# Reading a minibinder interface on phosphate propanoyltransferase

The target is phosphate propanoyltransferase from Thermotoga maritima. Its site consists of largely nonpolar strands bordered by loops carrying prolines and charged residues.

Target sequence: MITDGIMHKVREVYQLLRKEPGIIVGVSNRHVHLSREDLETLFGEGYELTPVKELRQPGQYAAKETVTIVGPKGAIENVRVLGPVRKETQVEISRTDAFRLGVRPPVRDSGDLEGTPGIVIIGPNGILVKEKGVIIAKRHIHMHPKDAEYYGVKDKDIVKVIVESGDRRLIFDDVLIRVREDFALEFHVDTDEANAAMLNTGDLVYIVEF

Starting minibinder, 75 residues: MTQKEYEELAEKIFEINFGYYGPSISYEELVELLGLEEDGEELTEEEVRRKFVEKQVRILRKQYEKAKKKKNGLN

Backbone model:
């Protein structure tokens, strides 16, 4: 009774502190981004990725193509390739995946690859040994500049996000705001983070300030 | 790919994970991975390396053969 009364008051405060409207969640499973050079090594000279699903971020897509990644302890098959190609190959995995592979990637923003571990990538046309590029992605919110203005935040701000749906309510701290003209509003987490909160792609979460 | 080519790749995998203290698993974790922590005779570092290479060659061969078959199934 007393405990229930306290939790009711805490929920009322969070609803007053959260910023409307909610932000759509995108759960990011393990995936790779490939450079042009690496794509051609893995799939053949002149190869072009085959888009099969447009992602919420404009111009980005999940490709038909998959790769196998191999670490010292084992391999993970059917890792999705995201397109279009990038300047550097990047392998994004959860910490759970990292234990399975036997690698120790740091938590990094996309593109921040110096000092990260390497991994083997296998495609139908070849095998690559990458000396770097494995990260656990830092949880973040993509925003267009208009979104950032609306929520009163700016690029590289660190915010808190509350998950109030379902049976595993929590607040994610250390959420990075990323603002670019070519971003659409979306909160990105990996599968470990999603499972902690029982989040699915398409669920709504809220920025909270306190 | 030839056996020698797989061995060369596996040696490179060893180097990127266990050479000059990179962000990789420790030697102790390697010994555990290979099931060697309870060995009745102490293995040299070269013997541990060779066992790793043998294991990696098996993984690489298996996975590359699968990847090639997938290409054929897509066509």
């Amino acid at each position: 009774m007393i405990t229930d009364g306290i939790m009711h008051k805490v929920r009322e405060v969070y609803q007053l502190l959260r910023k409307e409207p909610g932000i759509i969640v995108g759960v990011s499973n393990r995936h790779v981004h490939l450079s042009r050079e690496d794509l051609e090594t893995l799939f053949g000279e002149g190869y072009e990725l085959t888009p099969v699903k447009e992602l919420r971020q404009p111009g980005q897509y999940a490709a038909k193509e998959t790769v196998t990644i191999v670490g010292p302890k084992g391999a993970i098959e059917n890792v999705r390739v995201l397109g279009p190609v990038r300047k550097e190959t990047q392998v994004e995995i959860s910490r759970t995946d990292a234990f399975r592979l036997g690698v120790r990637p740091p938590v990094r923003d996309s593109g921040d690859l110096e000092g990260t571990p390497g991994i083997v990538i296998i495609g139908p046309n070849g095998i690559l040994v990458k000396e770097k590029g494995v990260i656990i992605a830092k949880r973040h919110i993509h925003m267009h500049p208009k979104d950032a203005e609306y929520y009163g935040v700016k690029d590289k701000d660190i915010v808190k996000v509350i998950v109030e749906s379902g049976d595993r309510r929590l607040i994610f701290d250390d959420v990075l705001i990323r603002v670019r003209e070519d971003f659409a509003l979306e909160f990105h987490v990996d599968t470990d983070e999603a499972n902690a909160a029982m989040l699915n792609t398409g669920d709504l979460v809220y920025i909270v300030e306190f | 790919m030839t056996q020698k080519e797989y061995e060369e790749l596996a040696e490179k995998i060893f180097e990127i994970n266990f050479g000059y203290y990179g962000p990789s698993i420790s030697y102790e974790e390697l010994v555990e991975l290979l099931g060697l922590e309870e060995d009745g005779e102490e293995l040299t570092e070269e013997e541990v390396r060779r066992k790793f290479v043998e294991k990696q060659v098996r993984i690489l061969r298996k996975q590359y053969e699968k990847a090639k078959k997938k290409k054929n199934g897509l066509n």

None of these binders has been made or assayed, so all structures and outcomes are computed. Each variant is built on, and compared with, the incumbent, the best design so far.

## I59L

Binder Ile59, in helix 3, grazes target Val70 and Ala75. What does leucine do here?

Prediction: Computed binding holds level, and the start remains the incumbent. Leu59 rests against target Val70 and Gly74, apparently an even trade between similar side chains.

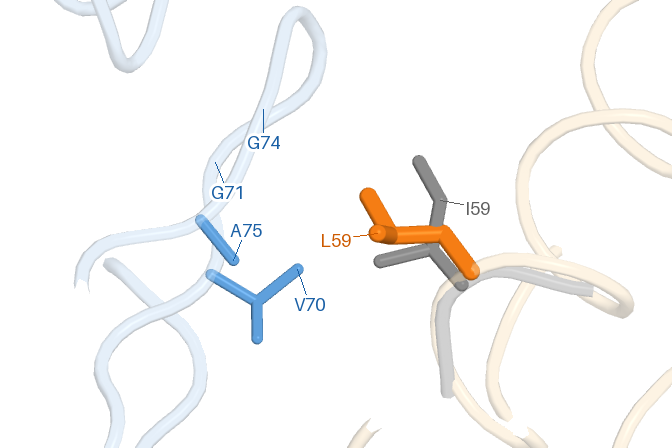
I59L beside target Val70 and Gly74, with the old side chain gray, the new one orange and target residues blue. Each close-up shows one of several predicted models, with close polar atoms joined by dashes; the text counts only contacts that most of the models share.

## K12E and Q63Y

Lys12 in binder helix 1 touches target Val129. Gln63 in helix 3 meets target Thr68 and Ala75 and hydrogen-bonds to Glu77. How do these changes fare?

Prediction: The variant ranks about the same and is set aside. Tyr63 keeps the packing without the hydrogen bond, while Glu12 sits near the like-charged target Glu131. Both seem tolerable.

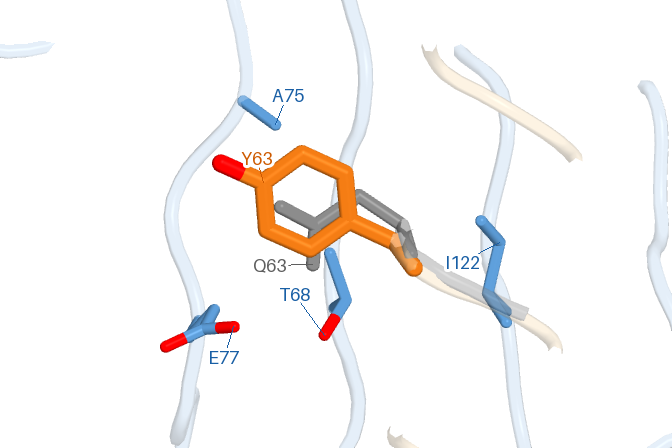
Q63Y with target Thr68, Ala75 and Glu77.

## M1D and E29Q

The binder's terminal Met1 touches target Ile127, and Glu29 in helix 2 forms a salt bridge with target Arg104. Does replacing them matter?

Prediction: Computed binding barely moves, so the incumbent stays. Asp1 has no stable contact and Gln29 only brushes Arg104, suggesting that the original interactions are dispensable.

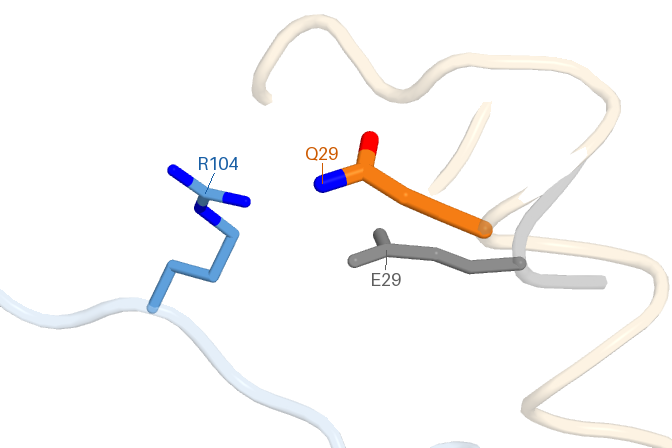
E29Q with target Arg104.

## I25L and A67R

Binder loop residue Ile25 skims target Gly102 and Arg104, while Ala67 in helix 3 skims target Ile122, Gly123 and Pro124. What follows from leucine and arginine?

Prediction: The pair scores below the incumbent and is dropped. Both residues make closer contact, and Arg67 hydrogen-bonds to target Thr66, so the contacts do not readily explain the decline.

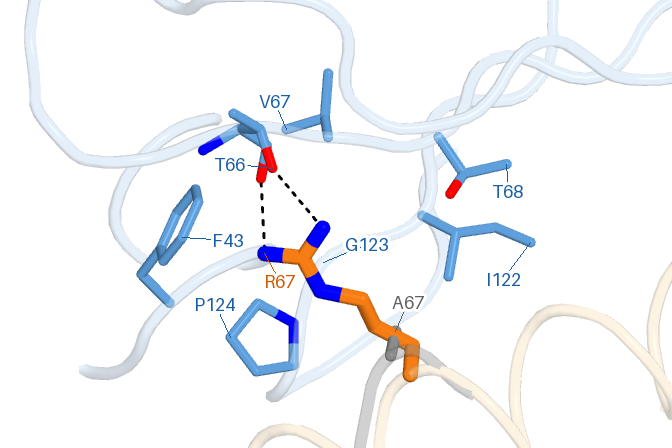
A67R with target Thr66, Ile122, Gly123 and Pro124.

## Y6Q

Tyr6, in binder helix 1, only just reaches target Ile127. How does glutamine compare?

Prediction: Computed binding goes up, and Y6Q is carried forward. Gln6 makes no lasting contact, but binder Leu60 now meets target Val70 and Val120, and binder Ile25 meets target Pro72. Other contacts lapse, so the binder may be settling differently.

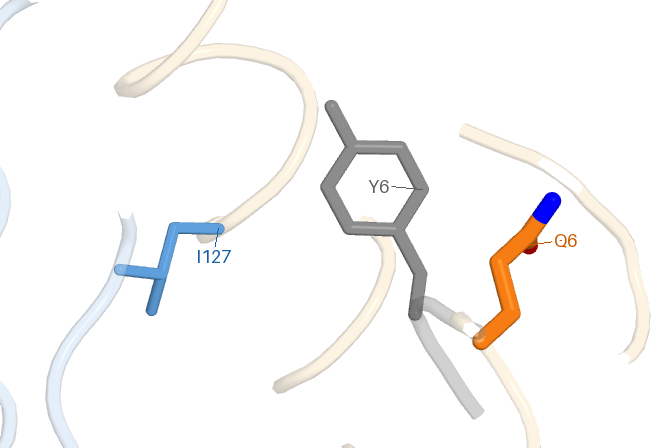
Y6Q with target Ile127.

## K12L, Y64M and K66N

Binder Lys12 touches target Val129. In helix 3, Tyr64 lies across target Ile122 and Asn125 through Ile127, and Lys66 pairs with target Glu77. What happens when all three change?

Prediction: The variant ranks far lower and is discarded. It has no reliable modelled placement. Losing the aromatic ring or the salt bridge could be responsible, but the changes cannot be separated.

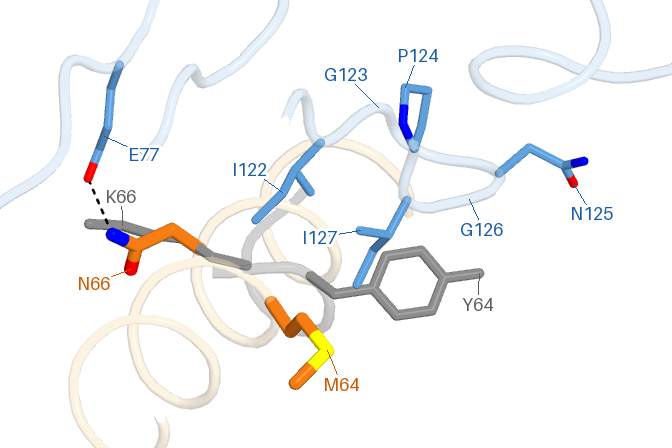
Y64M and K66N with target Glu77, Ile122 and Ile127.

## I16E and Q56F

Ile16 in binder helix 1 contacts target Ile119, Val129 and Glu131. Gln56 in helix 3 hydrogen-bonds to the backbone of target Gly71. Where does this variant rank?

Prediction: Far lower, with no dependable bound structure, and the incumbent stands. Glutamate may be repelled by Glu131, and phenylalanine's side chain cannot supply the hydrogen bond.

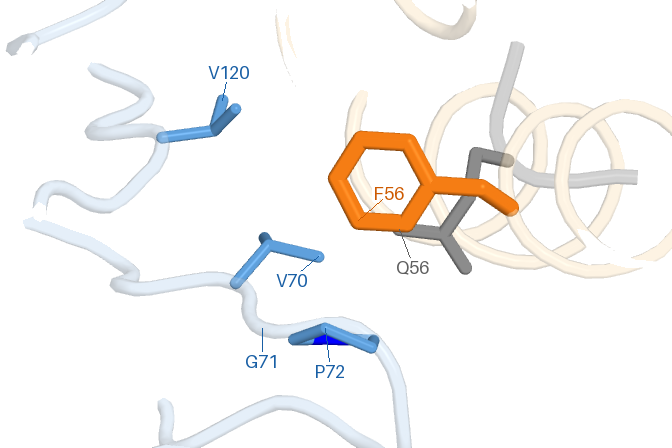
Q56F with target Val70, Gly71 and Pro72.

## K66Y, K68V and K70N

Along binder helix 3, Lys66 pairs with target Glu77, Lys68 grazes target Pro124, and Lys70 hydrogen-bonds to target Asn78. What do neutral replacements do?

Prediction: Computed binding goes down sharply, and the lysines stay. Tyr66 touches Glu77 without a salt bridge, and Asn70 has no steady partner. Losing these polar links probably contributes.

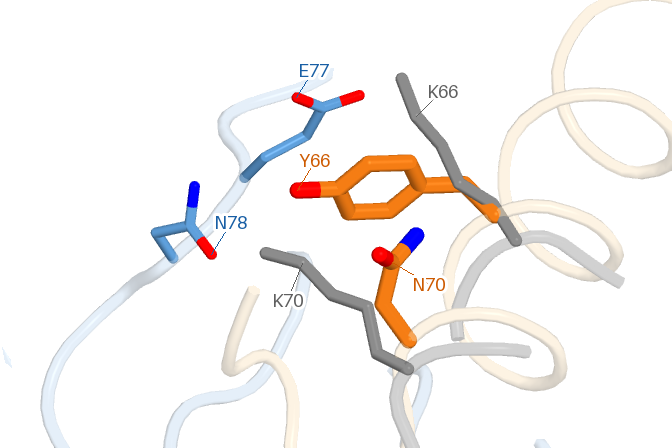
K66Y and K70N with target Glu77 and Asn78.

## I13A and I16V

In binder helix 1, Ile13 lightly touches target Val120 and Val129, while Ile16 contacts target Ile119, Val129 and Glu131. What if both shrink?

Prediction: The variant scores below the incumbent and is not kept. Val16 retains Val129 and Glu131, and Ala13 remains marginal. Binder Leu60 loses target Val70 and Val120, perhaps reflecting looser nonpolar packing.

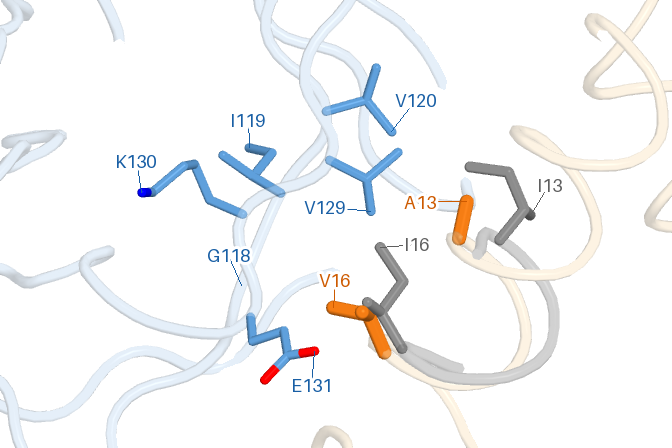
I13A and I16V with target Val120, Val129 and Glu131.

## Q56M and K66H

Binder Gln56 bonds to the backbone of target Gly71, and binder Lys66 pairs with target Glu77. How do methionine and histidine perform?

Prediction: They score far below the incumbent, which stays, and the binder's position becomes uncertain. Methionine cannot donate that hydrogen bond and histidine is mostly uncharged, so either change may contribute.

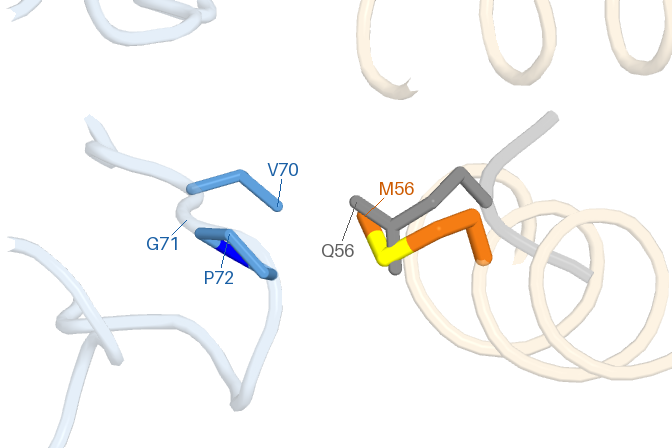
Q56M with target Val70, Gly71 and Pro72.

## I16V, L34W and K68R

Binder Ile16 contacts target Ile119, Val129 and Glu131. Leu34 in helix 2 has no regular target partner, and binder Lys68 brushes target Pro124. What is the combined effect?

Prediction: Computed binding goes up greatly, making this the incumbent. Trp34 lies against target Pro72, Val16 keeps Glu131, and Arg68 has no stable contact. Binder Ile13 also gains target Val120 and Val129. Aromatic rings suit proline, so Trp34 is a plausible contributor, though no variant isolates it.

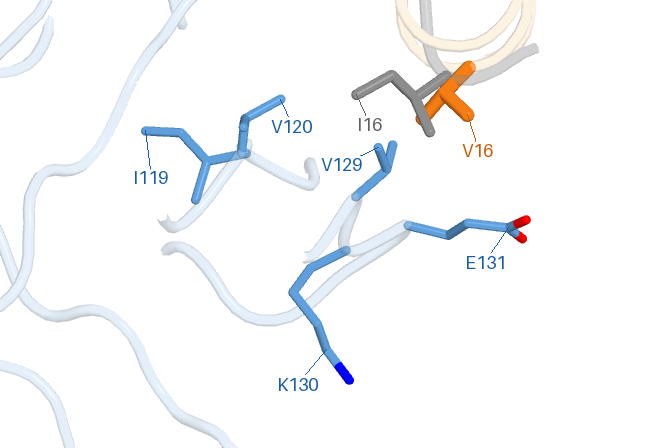
I16V with target Ile119, Val129 and Glu131.

## N17E, I25S and I59Y

Asn17 in binder helix 1 rests on target Pro72. Binder Ile25 skims target Arg104, and binder Ile59 skims target Val70 through Ala75. Which way does computed binding move?

Prediction: It goes down, leaving the incumbent in place. Tyr59 adds packing and a hydrogen bond to the backbone of target Ala75, while Glu17 and Ser25 keep similar contacts. Binder Gln63 loses target Glu77, which may offset those gains.

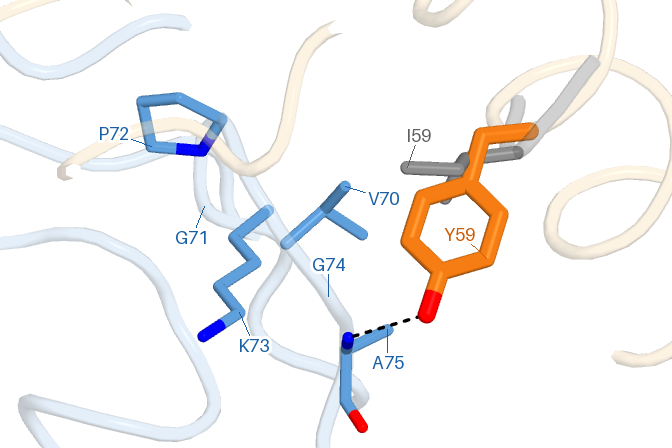
I59Y with target Val70, Gly74 and Ala75.

## I13F and L60F

Binder Ile13 contacts target Val120 and Val129, and Leu60 in helix 3 now only grazes target Val120 and Ile122. How do two phenylalanines compare?

Prediction: The variant ranks slightly higher and becomes the incumbent. Phe13 additionally reaches target Val70, Gly71, Pro72 and Ile119, while Phe60 meets target Val120 and Ile127. The rings probably cover this nonpolar surface more fully.

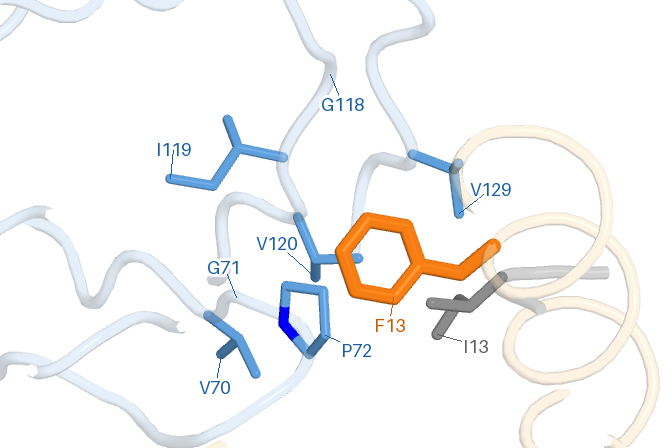
I13F with target Val70, Pro72, Ile119, Val120 and Val129.

## F13L and Y21D

Binder Phe13 spans that nonpolar surface. Tyr21, also in helix 1, lies against target Arg104 and hydrogen-bonds to its backbone. What do leucine and aspartate bring?

Prediction: The pair scores far below the incumbent and is dropped. Leu13 retains only target Ile119 and Val120, and Asp21 makes no steady contact despite Arg104's opposite charge. Binder Tyr20 also loses target Gly115. Reduced aromatic coverage is a likely cause.

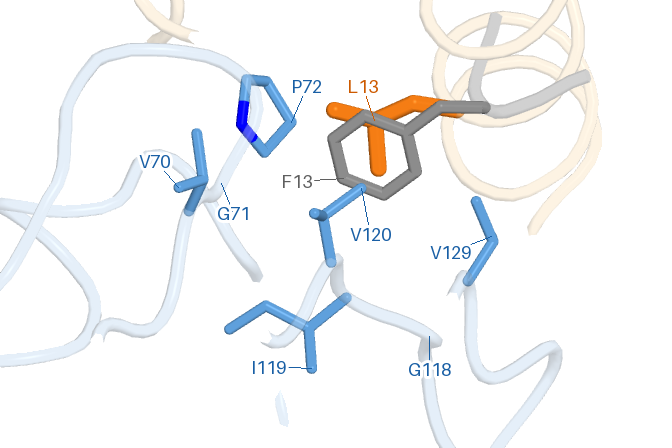
F13L with target Val70, Pro72, Ile119 and Val120.

## The final design and what the target wants

The best design carries Y6Q, I13F, I16V, L34W, L60F and K68R, and ranks far higher than the start in predicted binding.

Final sequence: MTQKEQEELAEKFFEVNFGYYGPSISYEELVELWGLEEDGEELTEEEVRRKFVEKQVRIFRKQYEKARKKKNGLN

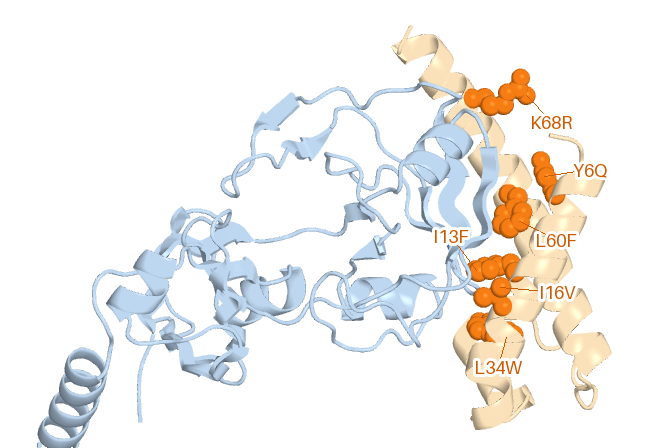
The final complex, with the target pale blue, the binder pale orange and side chains that differ from the start as orange spheres.

The predictions favor broad nonpolar side chains on the target's strands and Pro72: binder Phe13 and Phe60 around target Val120, Trp34 on target Pro72, and Tyr64 across target Ile122 and Ile127. They also favor glutamine over tyrosine at binder position 6, apparently indirectly.

Around that core, the favored binder offers Gln56 to the backbone of target Gly71 and Pro72, Tyr21 to target Arg104, Lys66 to target Glu77, and Lys70 to target Thr66 and Asn78.

The predictions argue against shrinking binder position 13, placing acids at 16 or 21, making 56 nonpolar, or neutralizing 66, although each warning rests on combined changes. Extra contacts alone do not ensure better computed binding.